# Swapping residues in a minibinder for a sigma 54 modulation protein

The target is a sigma 54 modulation protein / S30EA ribosomal protein from Bythopirellula, possibly just one domain of it.

Target sequence: MRLSTRFKGIDRSGNLQSLIERRIYFALSRFSPRVTSVSVVVEDINGDRGGIDKRCQISIKLDRKDELRVDATHADVEGAVSLAANRAGRIVQRKLELWRSAQRQCKHSQKPTEQYDDVIPTD

The starting design is a helical minibinder of 66 residues: PEFEFEKLVKEAKKLIEELPVDDKKRKMFYREIEDITNQSDEFKIENIKNALNFAKYLRKKLKEAQ

Backbone model:
């Protein structure tokens, strides 16, 4: 899984870079090898005004050329990164579950103990 | 919620100690758990669940490699 980071209006620091790497790694590494690359952009939207003014955009490339994107905003950059990373994990999981469900319908069984031979389709 | 977090931390630490992973990966897990513990309550639960789920993934993957 390749990770790139970009900072817009926020100073790059070793601590922030390490935080982003850890949040992405722990949110997305369980989906390896399906995730090939991740691009993270952190941005200060308003700069001078309080409130929700940090944005994190995460773009995820899957091994079948699918690309997913999430955005999150928060009062601080660490919160924006955490929200975006967690949304990324949930969206990737949802995507992969949909692929598994489609494949399961074709293959009939996901687990040896679950047999649908006894189930009569209503439609 | 504080009891749920503490339970999840214990579970994650126990699991990563039991896994035959290299020192680099084990150190990365402990570092993440420490950082999560210092986070605001807003993020603690989901972030510790991510760490736990990743540790469970590694366990499953290592069993499949036998």
């Amino acid at each position: 899984m390749r990770l790139s980071t970009r900072f817009k209006g926020i100073d790059r620091s070793g601590n922030l870079q390490s935080l982003i790497e850890r949040r992405i790694y722990f949110a997305l590494s369980r989906f390896s090898p399906r995730v090939t690359s991740v691009s993270v952009v952190v941005e200060d939207i308003n700069g001078d005004r309080g409130g929700i003014d940090k944005r994190c955009q995460i773009s995820i490339k899957l091994d079948r050329k699918d690309e997913l994107r999430v955005d999150a905003t928060h009062a601080d950059v660490e919160g924006a990164v955490s929200l975006a990373a967690n949304r990324a994990g949930r969206i990737v999981q949802r995507k992969l579950e949909l692929w598994r469900s489609a494949q399961r319908q074709c293959k009939h069984s996901q687990k040896p103990t679950e047999q649908y031979d006894d189930v009569i389709p209503t439609d | 919620p504080e009891f749920e977090f503490e339970k999840l931390v214990k579970e994650a630490k126990k699991l990563i100690e039991e896994l035959p992973v290299d020192d680099k990966k084990r150190k990365m897990f402990y570092r993440e758990i420490e950082d999560i513990t210092n986070q605001s309550d807003e993020f603690k639960i989901e972030n510790i669940k991510n760490a736990l789920n990743f540790a469970k993934y590694l366990r499953k993957k290592l069993k499949e490699a036998q």

Its site is a helical face of the target, where Tyr25, Phe26 and Leu83 offer nonpolar surface among the positively charged Arg22, Arg23, Arg30 and Arg90. The binder's second and third helices lie against this face.

All structures and binding outcomes here are computational predictions, not measured results. Each trial applies swaps to the baseline, the best design so far, and is compared with it. Swapped residues always belong to the binder.

## Phe3Arg+Glu6Arg+Phe43Ile

Should I expect Phe3Arg+Glu6Arg+Phe43Ile to boost binding?

No, expect a steep decline, with no reliable placement of the binder. Positions 3 and 6, in the first helix, have no stable target contact, while third-helix Phe43 rests on the target's Gly79, Ser82 and Leu83. Isoleucine may cover that patch poorly, and extra positive charge may suit this site badly.

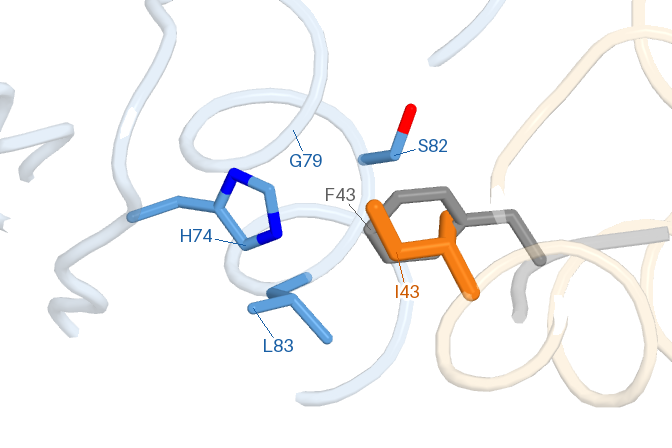
Phe43Ile beside target His74, Gly79, Ser82 and Leu83, with the old side chain gray, the new one orange and target residues blue. In every panel, a dashed line is a polar contact in that particular model; the text goes by what most predictions agree on, which may be fewer bonds.

## Phe29Gln+Asp35Met

Does the Phe29Gln+Asp35Met variant bind the target less well than the baseline?

Yes, far less well by prediction, and the model cannot settle on a pose. In the baseline's second helix, Phe29 leans on target Phe26 and Asp35 forms a salt bridge with target Arg22. The swaps remove an aromatic ring and a complementary charge, and either loss could matter.

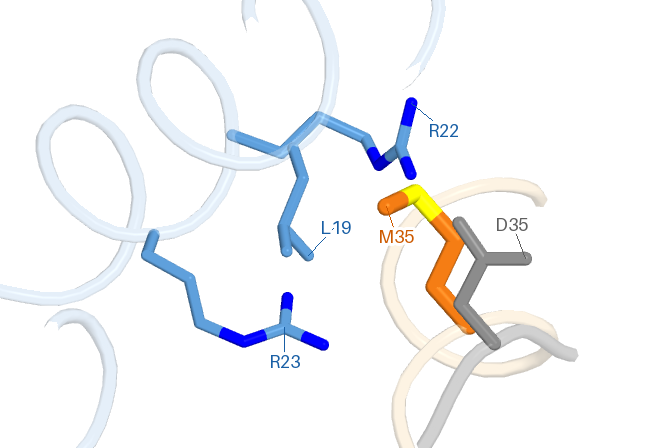
Asp35Met, overlaid on the earlier pose, near target Leu19, Arg22 and Arg23.

## Ala51Leu+Phe54Ala+Lys63Glu

Would the Ala51Leu+Phe54Ala+Lys63Glu variant bind the target less well than the baseline?

No, it is predicted to bind far better, and it becomes the baseline. All the swaps lie in the third helix. Ala51 initially touches target Phe26, and Phe54 lies against target Tyr25, Phe26 and Ser29. Afterwards the binder shifts, neither replacement holds a consistent contact, and its Asn53 leaves target Arg30. Position 63 has no stable contact before or after. The contacts do not explain this gain.

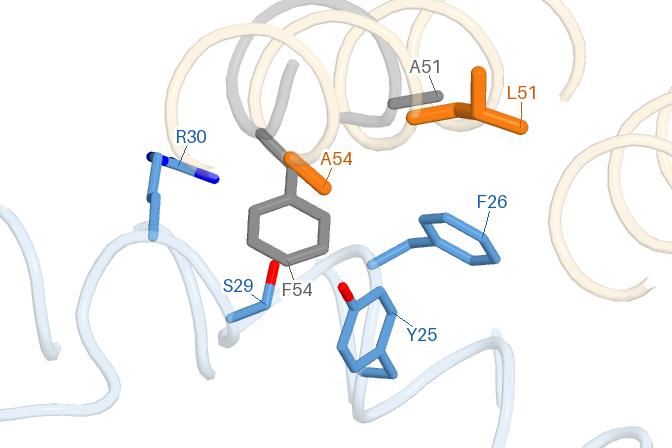
Phe54Ala and Ala51Leu beside target Tyr25, Phe26, Ser29 and Arg30.

## Lys25Arg+Glu46Phe+Tyr57Arg

Would Lys25Arg+Glu46Phe+Tyr57Arg disrupt binding to the target?

Yes, binding is predicted to be badly disrupted, leaving no dependable pose. None of these positions has a lasting contact in the new baseline. In the starting design, however, third-helix Glu46 pairs with target Arg90 and Tyr57 lies on target Arg30, so removing an acid and adding an arginine there may be unfavorable.

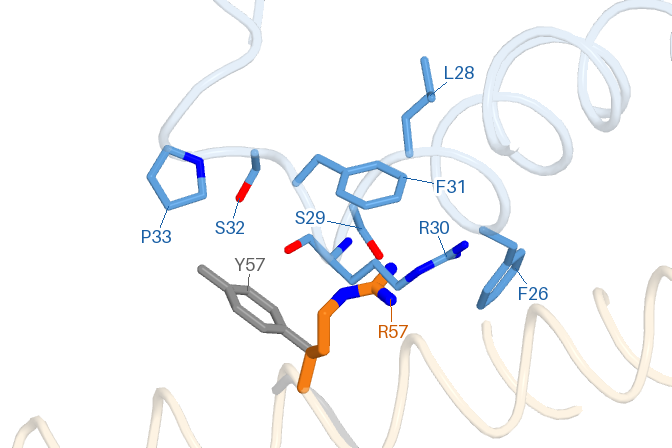
Tyr57Arg, overlaid on the earlier pose, near target Phe26, Ser29, Arg30 and Pro33.

## Glu32Ala+Phe43Met+Leu58Met

What's the likely effect of Glu32Ala+Phe43Met+Leu58Met?

Likely a large loss in predicted binding, with the binder's position left uncertain. These residues make no persistent baseline contacts, so the cause is unclear. One candidate is second-helix Glu32, which bridges to target Arg22 and Arg23 in the starting design, something alanine cannot do.

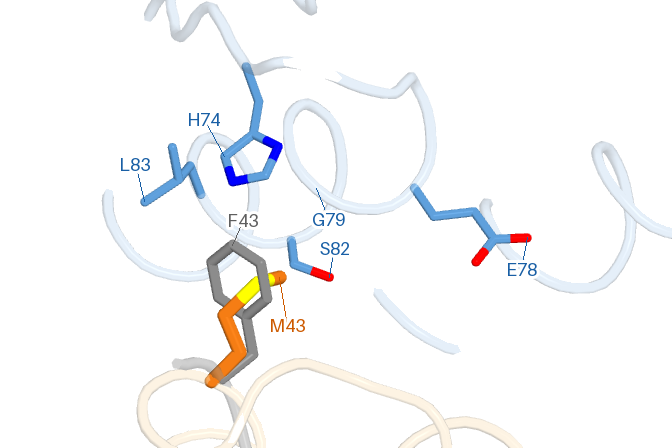
Phe43Met, overlaid on the earlier pose, near target His74, Gly79, Ser82 and Leu83.

## Glu46Arg+Asn50Arg+Tyr57Ile

Should I expect Glu46Arg+Asn50Arg+Tyr57Ile to boost binding?

No, a sharp decline is predicted, and no convincing pose emerges. These third-helix positions lack stable contacts in the baseline, but in the starting design they face the target's Arg90, Asn86 and Arg30. Bringing bulky, positive arginines toward that surface plausibly causes repulsion or crowding.

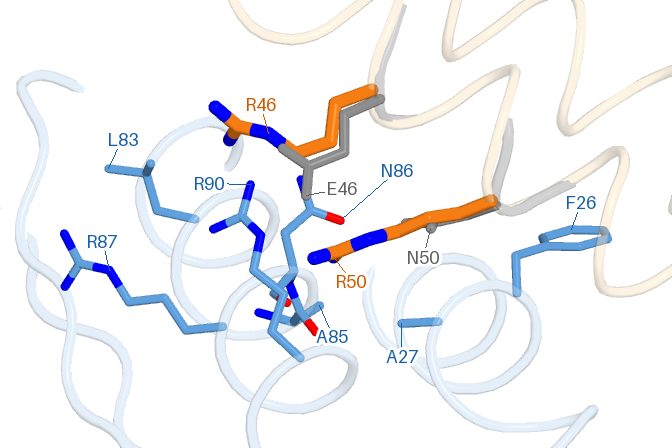
Asn50Arg and Glu46Arg, overlaid on the earlier pose, near target Phe26, Asn86, Arg87 and Arg90.

## Lys25Leu+Phe43Ile

Does the Lys25Leu+Phe43Ile variant bind the target less well than the baseline?

Yes, it is predicted to bind less well. Neither original residue has a firm baseline contact. The binder moves to another surface, with Leu25 against target Leu98, Ser101, Ala102 and Gln105, and Ile43 against target Arg69, Val70 and Asp71. The binder's Val21 and Asp22 also reach target Gln105. New contacts evidently need not mean a better design.

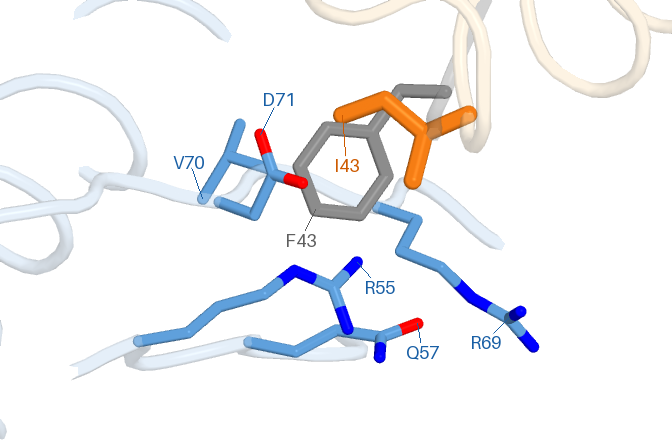
Phe43Ile, with the old binder overlaid on the new pose, near target Arg69, Val70 and Asp71.

## Pro1Ser+Arg31Gln+Gln39Met

Would the Pro1Ser+Arg31Gln+Gln39Met variant bind the target less well than the baseline?

No, the prediction is that it would bind better, so it becomes the baseline. None of the replaced residues has a stable contact, and Ser1 gains none. In the second helix, Gln31 now grazes target Arg22 and Met39 grazes target Arg23.

As the pose shifts, the binder's Phe29 meets target Tyr25, its Asp35 pairs with target Arg23, and its Lys49 meets target Ile120. Arg31 sits near target Arg22 in the starting design, so relief of charge repulsion is a possible contributor.

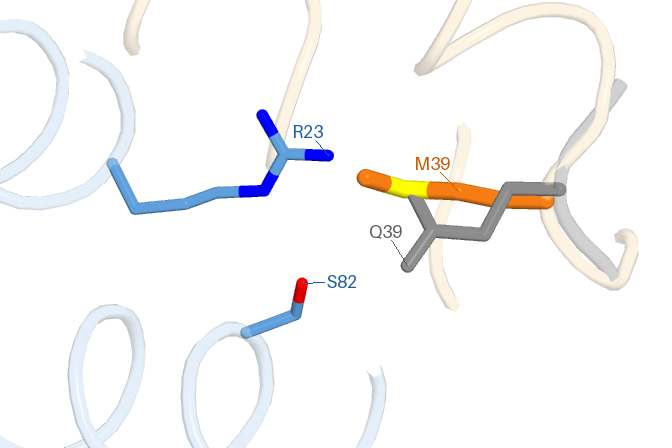
Gln39Met, with the old binder overlaid on the new pose, near target Arg23 and Ser82.

## Asp35Gln+Lys49Leu+Asn53Asp

Would Asp35Gln+Lys49Leu+Asn53Asp disrupt binding to the target?

Yes, modelled binding weakens. Position 35 trades salt bridges with target Arg22 and Arg23 for a hydrogen bond to Arg22. In the third helix, Leu49 loses lysine's contact with target Ile120. Asp53 gains a salt bridge to target Arg30 but gives up asparagine's contacts with target Val119 and Ile120, including a backbone hydrogen bond. The binder's Met28 also leaves target Phe26, while its Asn50 bonds to target Asn86. The losses apparently outweigh the gains.

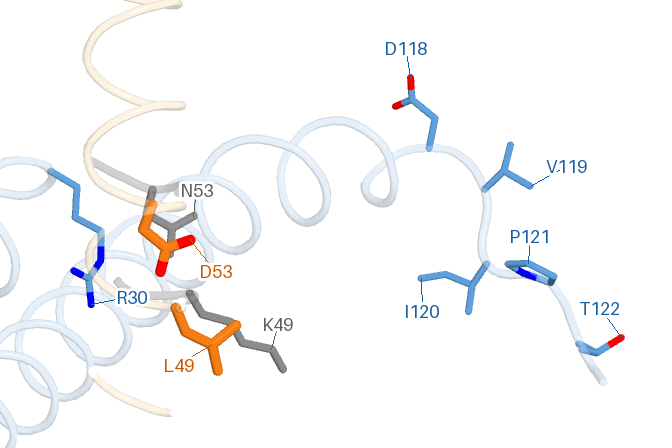
Asn53Asp and Lys49Leu beside target Arg30, Val119 and Ile120.

## Met28Ile+Glu32Asp+Asn47Asp

What's the likely effect of Met28Ile+Glu32Asp+Asn47Asp?

Likely a heavy loss in computed binding, and the model finds no trustworthy pose. In the baseline, second-helix Met28 covers target Arg22, Tyr25 and Phe26, Glu32 bridges to target Arg22 and Arg23, and third-helix Asn47 hydrogen-bonds to target Asn86. Aspartate preserves glutamate's charge but is shorter, so reach may matter at 32. Branched isoleucine may also fit poorly at 28.

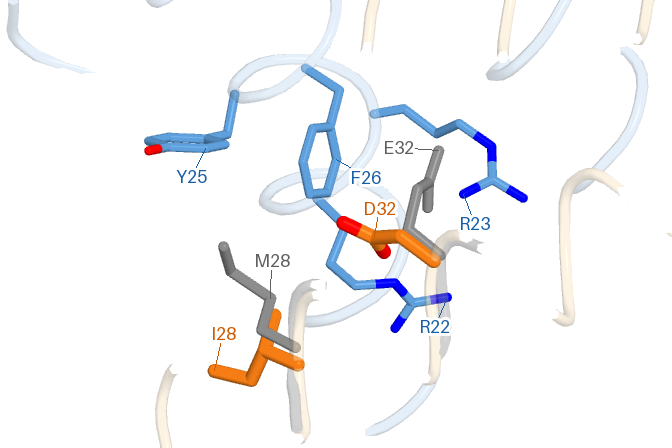
Glu32Asp and Met28Ile, overlaid on the earlier pose, near target Arg22, Arg23, Tyr25 and Phe26.

## Met28Trp+Met39Lys

Should I expect Met28Trp+Met39Lys to boost binding?

Yes, a boost is predicted, and this variant becomes the baseline. Trp28 lies on the same target Arg22, Tyr25 and Phe26 as methionine, but its broad ring may cover them better. Position 39 goes from brushing target Arg23 to forming a salt bridge with target Asp76.

The binder's Glu42 and Phe43 also reach target His74, and its Glu32 settles against target Arg22. The contacts of its Phe29 with target Tyr25, Asp35 with target Arg23 and Lys49 with target Ile120 disappear. Neither swap can be credited alone.

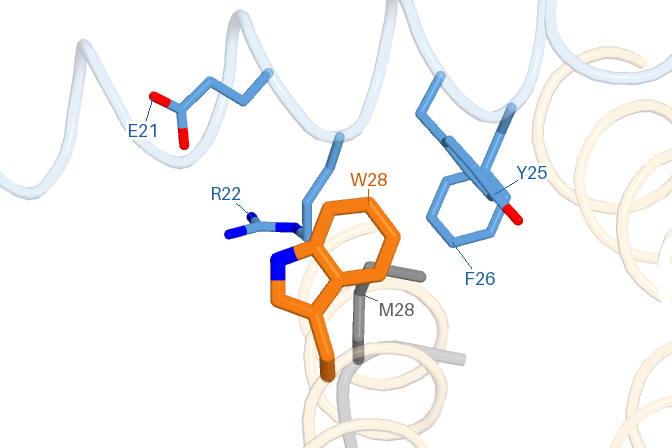
Met28Trp beside target Glu21, Arg22, Tyr25 and Phe26.

## Trp28Glu+Ile36Val+Glu46Arg

Does the Trp28Glu+Ile36Val+Glu46Arg variant bind the target less well than the baseline?

Yes, much less well in the model, which cannot place it reliably. Glu28 puts a charge where tryptophan covers the target's aromatic patch, and Arg46 reverses the charge that pairs with target Arg90. Both seem likelier causes than trimming second-helix Ile36, which only skims target Arg23.

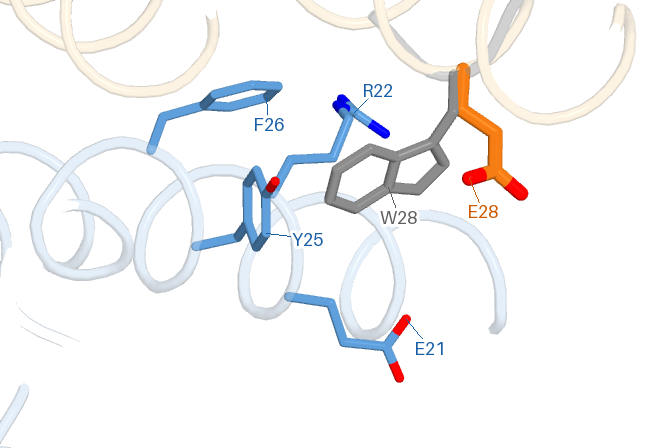
Trp28Glu, overlaid on the earlier pose, near target Glu21, Arg22, Tyr25 and Phe26.

## Glu46Arg+Asn47Glu

Would the Glu46Arg+Asn47Glu variant bind the target less well than the baseline?

Yes, it is expected to bind far less well. Arg46 still touches target Asn86, but the salt bridge to target Arg90 is gone. Glu47 exchanges the hydrogen bond to target Asn86 for one to Ser82 and a salt bridge to Arg23. The binder's Lys39 also loses target Asp76. The new pairing apparently cannot make up for the broken ones.

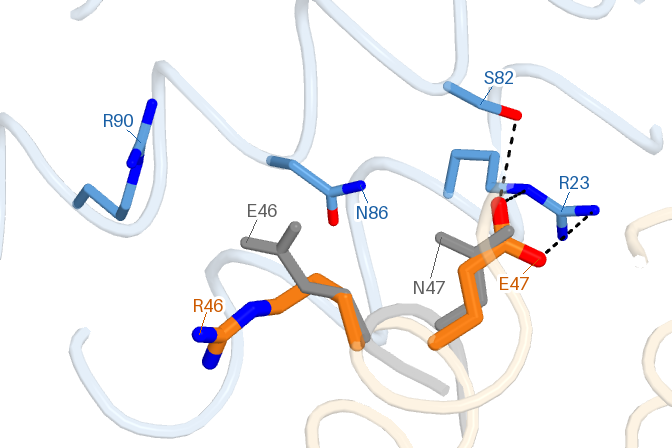
Asn47Glu and Glu46Arg beside target Arg23, Ser82, Asn86 and Arg90.

## Lys25Arg+Phe29Ile+Glu32Ser

Would Lys25Arg+Phe29Ile+Glu32Ser disrupt binding to the target?

Yes, the predicted disruption is severe. Along the second helix, Arg25 turns a glancing contact with target Tyr25 into a hydrogen bond, but Ile29 loses target Phe26. Ser32 keeps Phe26 while giving up the salt bridges to target Arg22 and Arg23. The binder shifts and also loses its hold on target Asp76, Asn86 (through Asn47) and Arg30 (through Asn53). The ring at 29 and the acid at 32 may help anchor the pose.

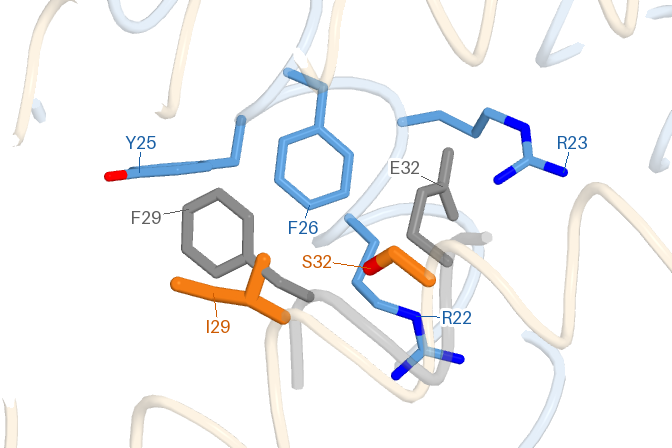
Glu32Ser and Phe29Ile beside target Arg22, Arg23, Tyr25 and Phe26.

## Asn47Arg+Leu51Ile

What's the likely effect of Asn47Arg+Leu51Ile?

Likely a large loss in modelled binding. Ile51 touches target Phe26, as leucine does in the baseline. Arg47 abandons the hydrogen bond to target Asn86 and sits near target Arg23, where like charges probably repel. The binder gains contacts with target Glu21, Tyr25 and Arg23, but those with target His74 and Asp76 vanish.

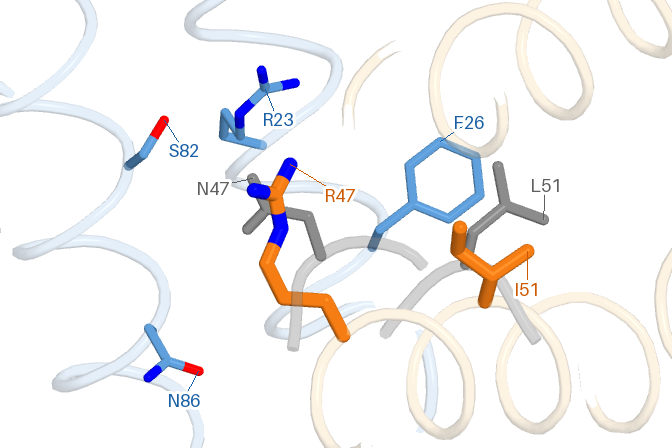
Asn47Arg and Leu51Ile beside target Arg23, Phe26, Ser82 and Asn86.

## Glu32Ile+Glu46Lys+Asn47Asp

Should I expect Glu32Ile+Glu46Lys+Asn47Asp to boost binding?

No, expect a major decline, with no credible pose. The swaps remove the glutamates that pair with target Arg22, Arg23 and Arg90, and alter the asparagine that bonds to target Asn86. Losing charge partners on both interface helices is a plausible cause.

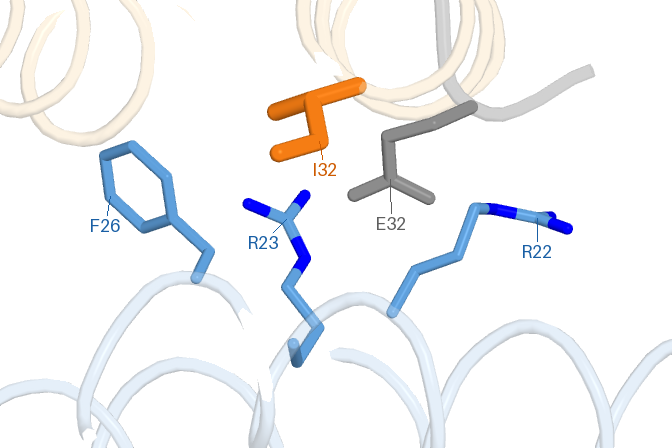
Glu32Ile beside target Arg22, Arg23 and Phe26.

## Lys39Thr+Asn47Leu+Tyr57Trp

Does the Lys39Thr+Asn47Leu+Tyr57Trp variant bind the target less well than the baseline?

No, about as well by prediction, and the baseline stays. Thr39 loses the salt bridge to target Asp76, and the binder's Glu42 loses target His74. Leu47 replaces the hydrogen bond to target Asn86 with packing against Arg23 and Ser82. Trp57 keeps tyrosine's contact with target Arg30 but not those with Ser29 and Pro33. The lost contacts may be dispensable, or the new packing may offset them.

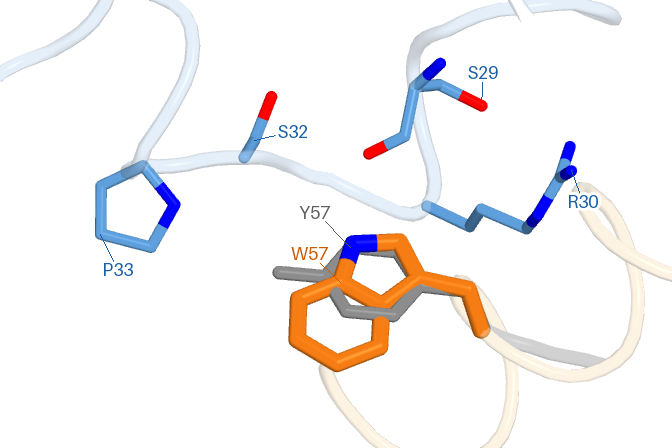
Tyr57Trp beside target Ser29, Arg30, Ser32 and Pro33.

## Trp28Val+Asp35Val+Asn50Ser

Would the Trp28Val+Asp35Val+Asn50Ser variant bind the target less well than the baseline?

Yes, predicted binding falls a long way. Val28 no longer holds target Arg22, Tyr25 or Phe26, and Val35 merely brushes target Arg22 and Arg23, without aspartate's salt bridge. Ser50 keeps target Phe26 but loses Ala27 and the hydrogen bond to Asn86. The binder's Lys39 switches from target Asp76 to Glu78. The new side chains seem to lack the reach or charge these sites need.

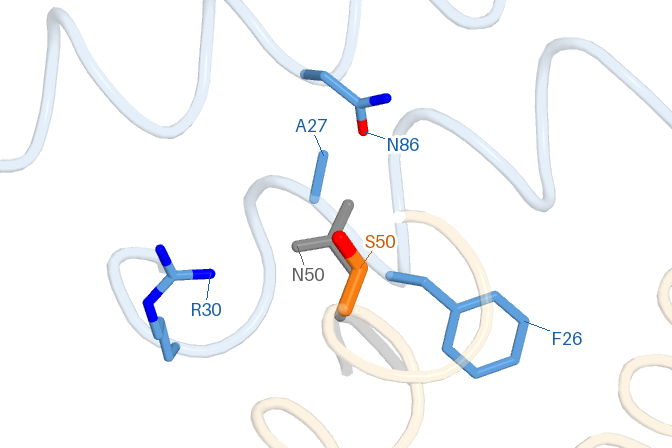
Asn50Ser beside target Phe26, Ala27, Arg30 and Asn86.

## The final design and what the target wants

The best design is the baseline reached with Met28Trp+Met39Lys. Relative to the start it carries Pro1Ser+Met28Trp+Arg31Gln+Gln39Lys+Ala51Leu+Phe54Ala+Lys63Glu. It is predicted to bind far better, with a confidently modelled interface.

Final sequence: SEFEFEKLVKEAKKLIEELPVDDKKRKWFYQEIEDITNKSDEFKIENIKNLLNAAKYLRKKLEEAQ

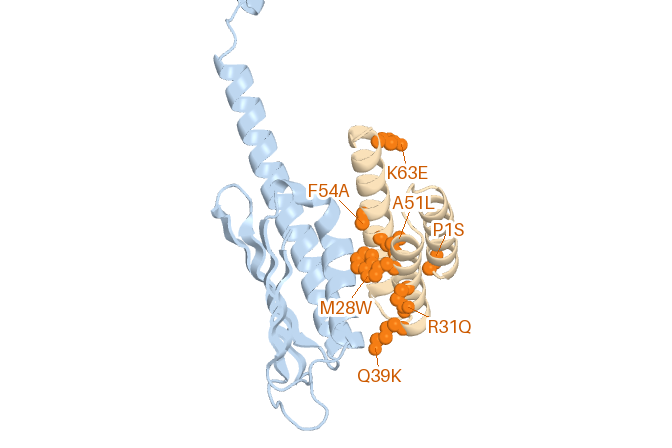
The whole final complex, with the target pale blue, the binder pale orange and side chains that differ from the start as orange spheres.

No swap is tested alone, so each preference below is an inference.

The predictions favor nonpolar cover for the target's Tyr25 and Phe26. That means a large side chain such as tryptophan at binder position 28, with Phe29, Leu51 and a small Ala54 also gathered around target Phe26. Binder Phe43 supplies another aromatic contact, against target His74, Gly79, Ser82 and Leu83.

They also favor acids opposite the target's arginines: binder Glu32 for Arg22 and Arg23, Asp35 for Arg22, and Glu46 for Arg90. Every variant that replaces one of these fares worse. Neutral side chains suit binder position 31, beside target Arg22, and positions 47 and 50, where asparagines bond to target Asn86. Leucine appears tolerable at 47, as does either tyrosine or tryptophan at 57, against target Arg30. The bridge from binder Lys39 to target Asp76 may be optional.

The predictions argue against positive charge at binder position 46, either charge at 47, a shorter side chain at 32, branched or acidic residues at 28, and giving up the rings at 29 and 43.